# Redesigning a minibinder against a Dyadobacter DUF4158 protein, change by change

The target is a DUF4158 domain-containing protein from an unclassified Dyadobacter.

Target sequence: MPRKNYLNSEARQKFDYPPVLTPEQKLIFLNTPQWATEYVKTLQTPSNKVGFLLQVGYFRIVSRFFVSSRFHQNDVDFVSERISLDVNAVQMNEYEGRTTLRHREDILGYFG

Starting binder sequence: QEEGSSEEEKKKIAALKRELEEIKKELEKQKSPRAKDLVEMIKVAMASNSYSLLAEALKFIKKKVAEMKAQ

This is the structural model for those sequences.
């Protein structure tokens, strides 16, 4: 008889989820650091701006990157409002592929 | 007396701010991007009088400083 039904914890680990943040942690970690302000200005779309800032925020906390489909929606909305973007104009399914990899490399390059 | 309870919280907040200020001074002597990023986090926390925000910031900052010293 197979013992296959304990996969739920391994399924969660399959895609690495970002940390769940308290309101205080969002204020500290999901702000825009000074160095990122200039970088964000170069980004073309609202989704790329917010996606980049979440990559920065999560990296500041745990030194890892996450797939954009796993970003917590409440964090997406928090950052969107913080930088005065319409939350309805920000869709994380528009932030994927080569752009996300470029942003990860640039964040690593800044922090070393 | 309610002032006693509020005074106790004010003392805890002041102690957290003193610790963060001392850590900020040390980080400001460093030129690394990580030290500058931590200074920015301290500034965000110090702009408030929220015990929970200051406590969260202090816990995180101490952890990161210890990691930097271990390199």
């Amino acid at each position: 008889m197979p013992r296959k039904n304990y996969l739920n914890s391994e399924a969660r680990q399959k895609f690495d989820y970002p940390p769940v943040l308290t309101p205080e942690q969002k204020l500290i970690f999901l702000n825009t650091p000074q160095w990122a302000t200039e970088y964000v200005k170069t980004l073309q779309t609202p989704s790329n701006k917010v996606g980049f800032l979440l990559q920065v925020g999560y990296f500041r906390i745990v030194s890892r990157f996450f797939v954009s489909s796993r970003f917590h929606q409440n964090d997406v909305d928090f950052v969107s409002e913080r930088i005065s973007l319409d939350v309805n104009a920000v869709q994380m399914n528009e932030y994927e592929g080569r752009t996300t990899l470029r942003h990860r490399e640039d964040i690593l390059g800044y922090f070393g | 007396q309610e002032e006693g309870s509020s005074e106790e919280e004010k003392k805890k907040i002041a102690a957290l701010k003193r610790e963060l200020e001392e850590i900020k001074k040390e980080l400001e002597k460093q030129k690394s991007p990580r030290a500058k990023d931590l200074v920015e986090m301290i500034k965000v926390a110090m702009a408030s009088n929220s015990y929970s925000l200051l406590a969260e910031a202090l816990k995180f900052i101490k952890k990161k400083v210890a990691e930097m010293k271990a390199q």

The structures here are computed models, and every reported effect on binding comes from a computed score, not from an experiment.

## 1. Asparagine at 33, valine at 34

Two changes come together near the start of the binder's second helix: asparagine in place of Pro33 and valine in place of Arg34. In the starting sequence, Pro33 rests against the target's Tyr110 and Phe111, and Arg34 lies against Phe111.

The pair is superior to the start by the score, so both changes enter the parent sequence. Asn33 still touches Tyr110 and now hydrogen-bonds to its backbone, while Val34 keeps the contact with Phe111. A likely reason is that asparagine's polar side chain offers a hydrogen bond that proline's cannot, though the two changes were never separated.

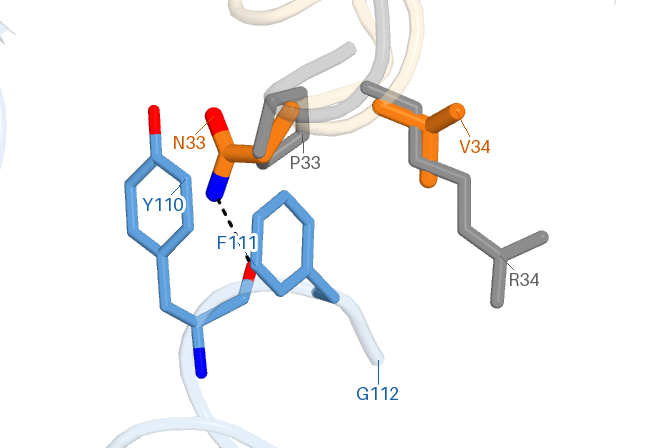
Asparagine in place of Pro33 and valine in place of Arg34 (new side chains orange, old ones gray), near Tyr110 and Phe111 of the target (blue). These views use one predicted model apiece and draw its polar contacts as dashes; a bond that most other predictions lack is treated as absent in the text.

## 2. Isoleucine at 44, arginine at 56

This round puts isoleucine in place of Val44 on the second helix and arginine in place of Glu56 on the third. Val44 sits at the edge of the interface, just reaching the target's Leu27 and Asn31. Glu56 does more: it hydrogen-bonds to Gln25 and lies against Glu24, Gln25 and Ile28.

Together the changes are far inferior by the score, and the parent sequence stands. Ile44 settles against Asn31, but Arg56 keeps only marginal contact with Thr22, Glu24 and Gln25. The long, charged arginine probably fits less snugly here, although the pairing leaves its share of the loss uncertain.

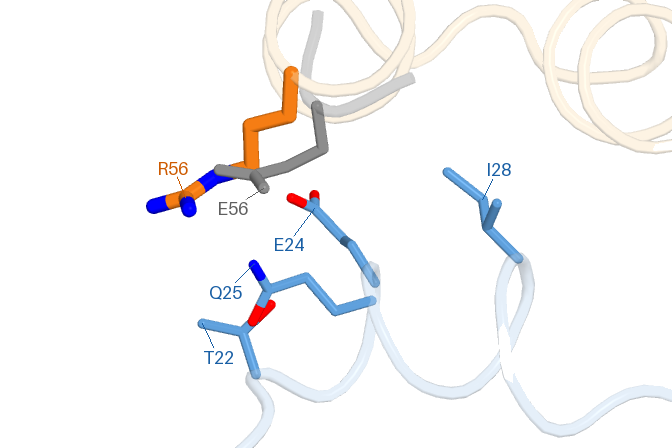
Arginine in place of Glu56, near Thr22, Glu24, Gln25 and Ile28 of the target.

## 3. Tryptophan at 53

Here the only change is tryptophan in place of Leu53, on the third helix. Leu53 nestles against the target's Glu24, Leu27 and Ile28.

A large drop in affinity is expected, and the change is not kept. Trp53 touches only Glu24, and the neighboring Ser52 and Glu56 of the binder both lose their packing against that same residue. The probable cause is bulk: tryptophan is much larger than leucine and seems not to fit the same space.

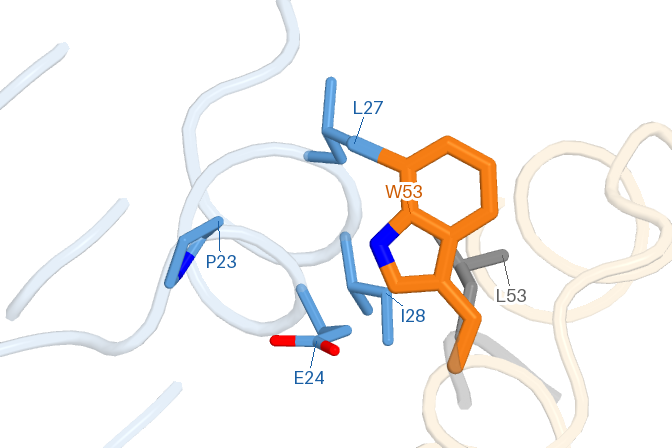
Tryptophan in place of Leu53, near Pro23, Glu24, Leu27 and Ile28 of the target.

## 4. Arginine at 40, leucine at 64

Next come arginine in place of Glu40 on the second helix and leucine in place of Lys64 on the third. Glu40 lies against the target's Pro33 and Gln34, and its side chain hydrogen-bonds to the backbone of Gln34. Lys64 makes only light contact with Arg60 and Ser63.

By the score, this pair is far inferior to the parent sequence, which carries on unchanged. The model finds no placement reliable enough to read new contacts from. Arginine reverses the charge at position 40 close to the target's positively charged Arg60, which may contribute, but Lys64 changed too.

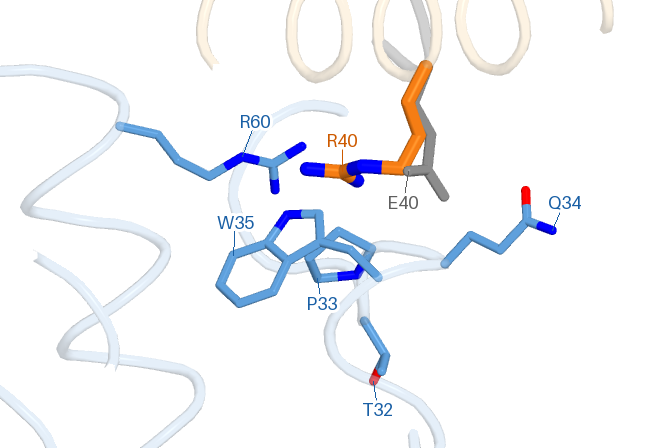
Arginine in place of Glu40, laid onto the earlier design's pose, near Pro33, Gln34, Trp35 and Arg60 of the target.

## 5. Serine at 37, methionine at 40

Both changes fall on the second helix: serine in place of Asp37 and methionine in place of Glu40. Asp37 forms a salt bridge with the target's Arg60, hydrogen-bonds to Trp35 and rests on Phe111. Glu40 has the Pro33 and Gln34 contacts described in the previous round.

The combination is expected to reduce affinity severely, so neither change is carried forward. Again, the modelled pose is too uncertain to give new contacts. One plausible reading is the loss of two negative charges, including the one paired with Arg60; which matters more cannot be told.

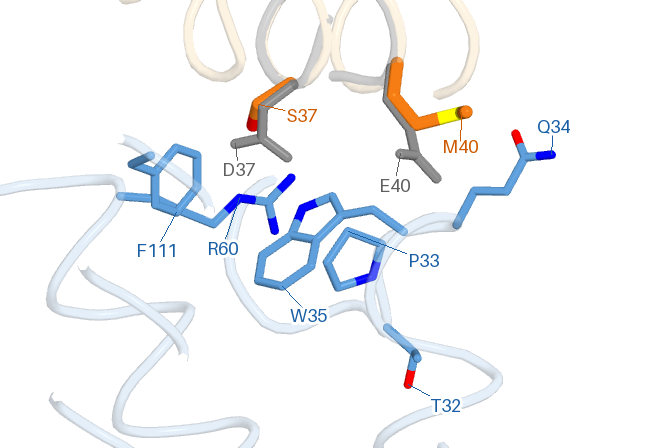
Serine in place of Asp37 and methionine in place of Glu40, laid onto the earlier design's pose, near Gln34, Trp35, Arg60 and Phe111 of the target.

## 6. Isoleucine at 53

Position 53 returns, this time with isoleucine in place of Leu53. The leucine's partners are the target's Glu24, Leu27 and Ile28.

This change is superior by the score and joins the parent sequence, which now carries Asn33, Val34 and Ile53. The new residue touches the same three target residues as the old one, so the contacts do not explain the gain. Isoleucine is as greasy as leucine and about the same size, which at least suits a spot beside Leu27 and Ile28.

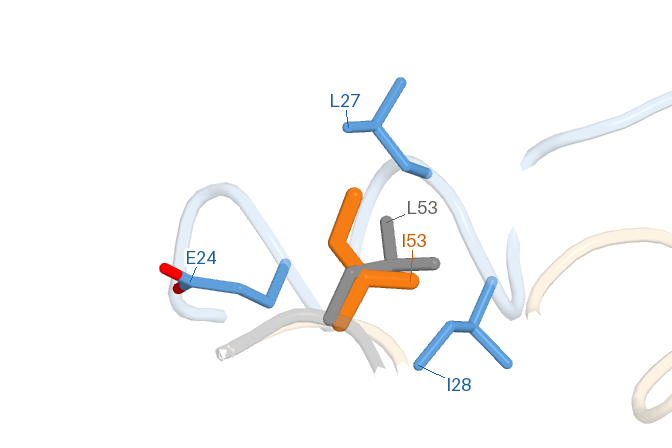
Isoleucine in place of Leu53, near Glu24, Leu27 and Ile28 of the target.

## 7. Asparagine at 4

The change is asparagine in place of Gly4, on the first helix. Gly4 has no lasting contact with the target.

The score is essentially level, and the parent sequence stays as it was. Asn4 finds no target partner either, which fits the lack of any clear effect.

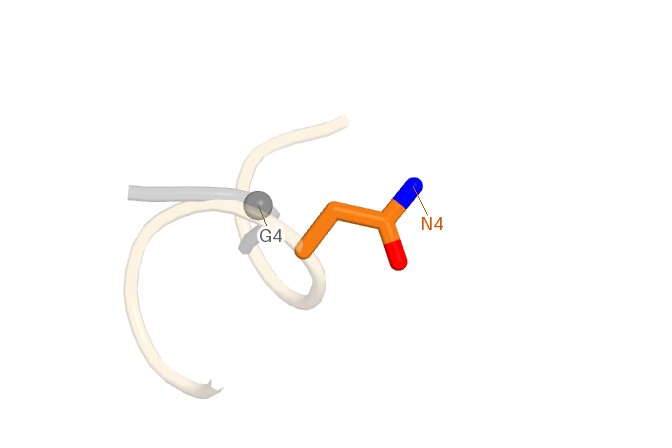
Asparagine in place of Gly4, with no target residue close by.

## 8. Tyrosine at 37, tryptophan at 53

Tyrosine goes in place of Asp37 and tryptophan in place of Ile53. The first removes the partner of the target's Arg60, Trp35 and Phe111; the second replaces a residue lying against Glu24, Leu27 and Ile28.

The model expects much weaker affinity, and both changes are dropped. No dependable pose emerges, so any new contacts are unknown. Tyrosine lacks the negative charge that pairs with Arg60, and tryptophan is far bulkier than isoleucine; either could plausibly hurt.

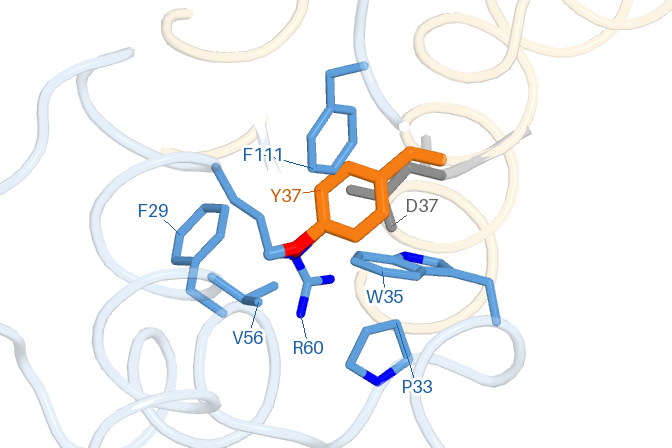
Tyrosine in place of Asp37, near Phe29, Trp35, Arg60 and Phe111 of the target.

## 9. Phenylalanine at 53, serine at 60

On the third helix, phenylalanine takes the place of Ile53 and serine that of Phe60. Ile53 sits against the target's Glu24, Leu27 and Ile28, while Phe60 covers Phe29 and Ile61.

The double change is inferior by the score and is left behind. Phe53 reaches all three of the old partners, but Ser60 keeps Phe29 and loses Ile61. Elsewhere on the binder, Ala57 gains contact with Ile28, Lys64 gains hydrogen bonds to the backbones of Arg60 and Ile61, and Ser52 no longer packs against Glu24. Small, polar serine probably covers the greasy surface less well, though Phe53 may share the blame.

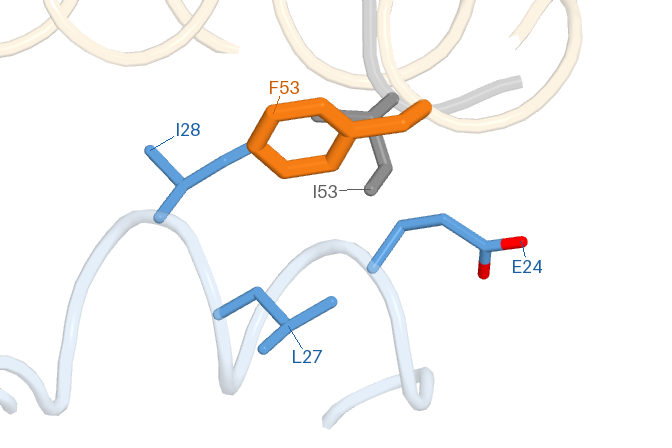
Phenylalanine in place of Ile53, near Glu24, Leu27 and Ile28 of the target.

## 10. Leucine at 46

Leucine comes in place of Met46, on the second helix. The methionine has no steady contact with the target.

No real shift in affinity is expected, and the parent sequence is retained. Leu46 is likewise out of contact, and one greasy side chain has simply replaced another.

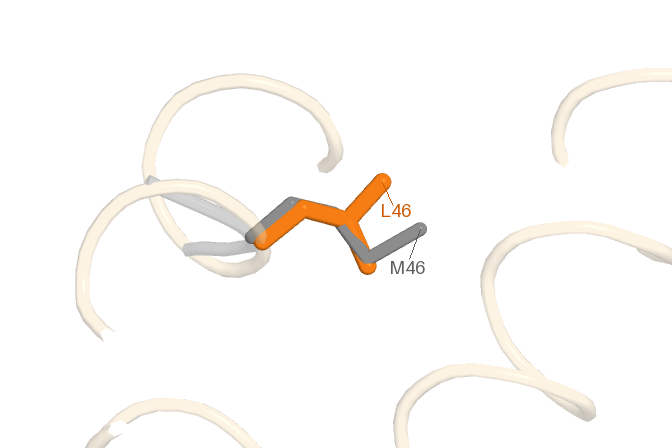
Leucine in place of Met46, with no target residue close by.

## 11. Tyrosine at 33, asparagine at 37

This round places tyrosine in place of Asn33 and asparagine in place of Asp37. Asn33 packs against the target's Tyr110 and hydrogen-bonds to its backbone. Asp37 holds its salt bridge to Arg60, its hydrogen bond to Trp35 and its contact with Phe111.

Compared with the parent sequence, the pair is far inferior by the score, and neither change is kept. Tyr33 still packs on Tyr110 but without the hydrogen bond. Asn37 hydrogen-bonds to Arg60 and touches Phe111, yet loses Trp35. Asparagine is close to aspartate in size but uncharged, so the missing salt bridge is a reasonable suspect, alongside the change at 33.

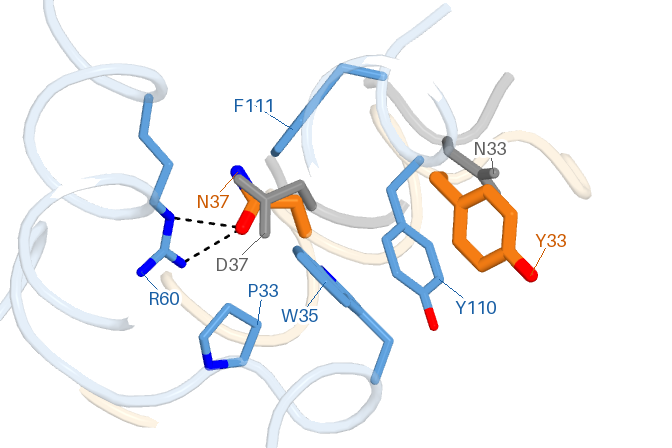
Tyrosine in place of Asn33 and asparagine in place of Asp37, near Trp35, Arg60, Tyr110 and Phe111 of the target.

## 12. Alanine at 67

Alanine stands in place of Glu67, toward the end of the third helix. Glu67 makes no lasting contact with the target.

The two sequences are about equal by the score, so the parent sequence is unchanged. Ala67 has no target contact either, and removing a charge this far from the interface appears to matter little.

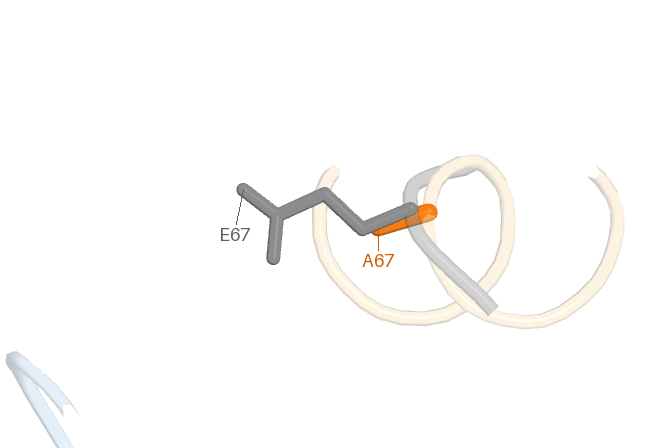
Alanine in place of Glu67, with no target residue close by.

## 13. Serine at 1

The change is serine in place of Gln1, in the loose stretch at the binder's front end. Gln1 does not engage the target.

Predicted affinity hardly moves, and the glutamine stays. Ser1 makes no target contact, in keeping with that result.

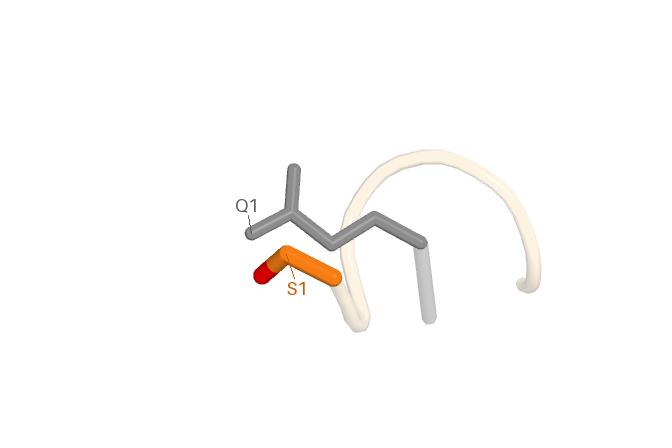
Serine in place of Gln1, with no target residue close by.

## 14. Asparagine at 37, arginine at 57

Asparagine again takes the place of Asp37, now with arginine in place of Ala57 on the third helix. Asp37 has its familiar partners, Arg60, Trp35 and Phe111 of the target. Ala57 only grazes Ile28.

This pair, too, is expected to reduce affinity greatly, and it goes no further. The model offers no trustworthy pose. The lost charge at 37 may matter, as may a large, charged side chain where small alanine sat; the round cannot separate them.

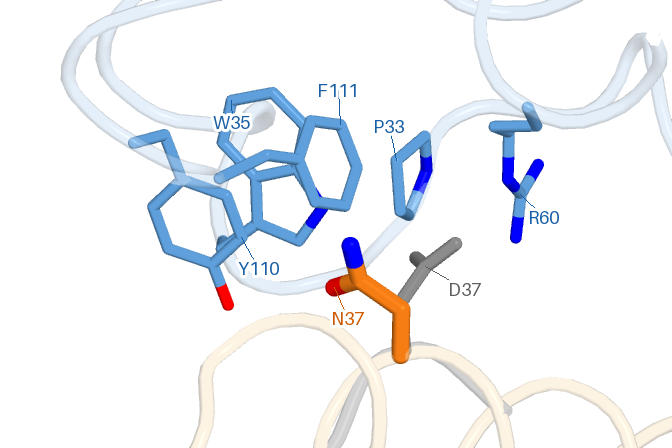
Asparagine in place of Asp37, laid onto the earlier design's pose, near Trp35, Arg60 and Phe111 of the target.

## 15. Lysine at 53

Lysine goes in place of Ile53 as a lone change. The isoleucine packs against the target's Glu24, Leu27 and Ile28.

The result is inferior by the score, and Ile53 remains. Lys53 keeps Leu27 and Ile28 but gives up Glu24. A charged side chain is probably a poor match for the two greasy residues it still touches.

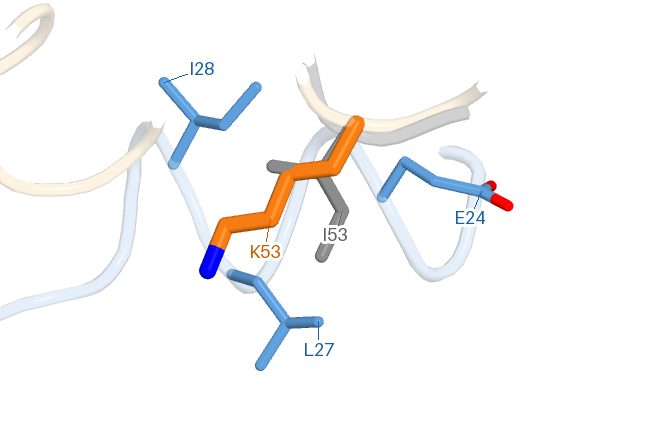
Lysine in place of Ile53, near Glu24, Leu27 and Ile28 of the target.

## 16. Isoleucine at 56

Isoleucine comes in place of Glu56, which hydrogen-bonds to the target's Gln25 and lies against Glu24, Gln25 and Ile28.

Neither sequence is clearly ahead by the score, and the glutamate is kept. Ile56 packs on Glu24, Gln25 and Phe29, without the hydrogen bond. Ser52 loses its contacts with Glu24, including a hydrogen bond, and Ile53 loses Leu27. Those losses might suggest a weaker design, so the contacts alone do not account for the tie.

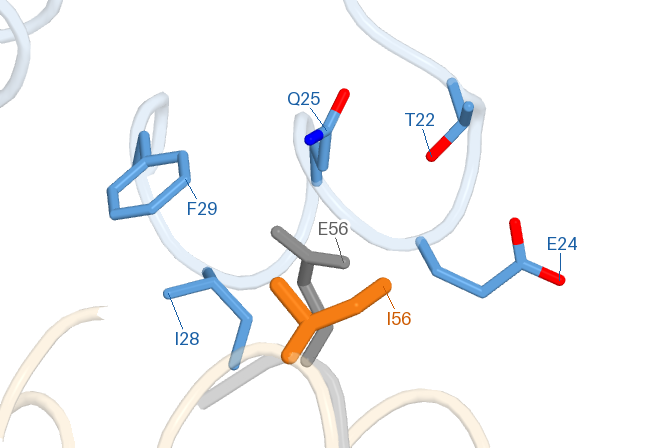
Isoleucine in place of Glu56, near Glu24, Gln25, Ile28 and Phe29 of the target.

## 17. Phenylalanine at 33

Phenylalanine takes the place of Asn33, the residue that packs on the target's Tyr110 and hydrogen-bonds to its backbone.

Lower affinity is expected, and Asn33 stays. Phe33 touches more of the target, reaching Trp35, Tyr110 and Phe111, but the hydrogen bond is gone and the binder's Val34 loses Phe111. Phenylalanine has no polar group to replace that bond, which may outweigh the added aromatic contact.

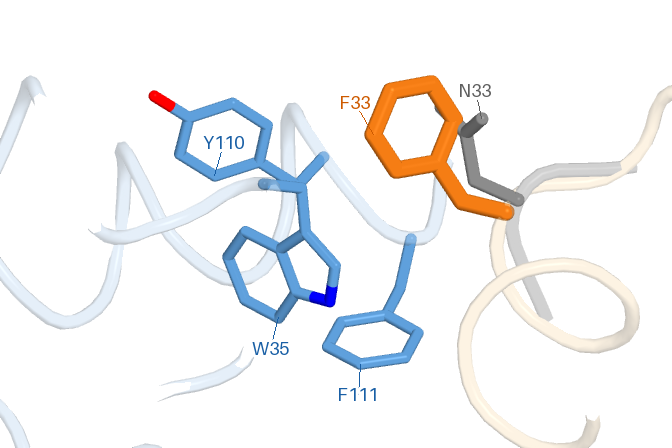
Phenylalanine in place of Asn33, near Trp35, Tyr110 and Phe111 of the target.

## The final design

The best sequence is the start with three changes: Asn33, Val34 and Ile53. It is superior to the start by the score, and its interface is modelled with confidence.

Final binder sequence: QEEGSSEEEKKKIAALKRELEEIKKELEKQKSNVAKDLVEMIKVAMASNSYSILAEALKFIKKKVAEMKAQ

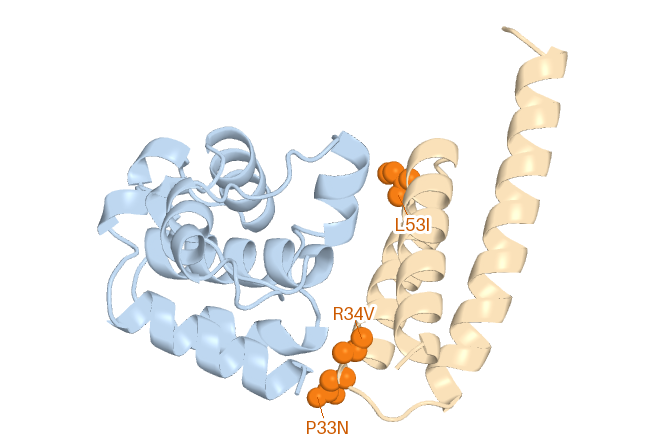
The whole final complex, with the target pale blue, the binder pale orange and the side chains that differ from the start shown as orange spheres.

## What this target wants from a binder

The predictions favor a binder whose second and third helices do different jobs. On the second, position 33 favors a small polar side chain that can hydrogen-bond to the backbone of the target's Tyr110. Phenylalanine alone is predicted to be worse there, and tyrosine fares badly in company with another change. Valine at 34 suits Phe111, but it was only tried alongside Asn33.

Negative charge appears valuable at 37, facing Arg60, and at 40, beside Gln34. Every replacement at either position comes with a large predicted loss, but always in a pair, so the evidence is consistent and not conclusive.

On the third helix, position 53 wants a mid-sized greasy residue against Leu27 and Ile28: isoleucine is favored over leucine, while tryptophan and lysine are each worse as single changes. Phe60 seems worth keeping against Phe29 and Ile61, though serine was tested there only with a second change. Position 56 accepts glutamate or isoleucine about equally, while arginine appears only in a pair that does far worse.

The things to avoid, then, are oversized or charged side chains at 53 and, more tentatively, the loss of negative charge at 37 and 40. The changes tried at 1, 4, 46 and 67, all away from the target, make little predicted difference.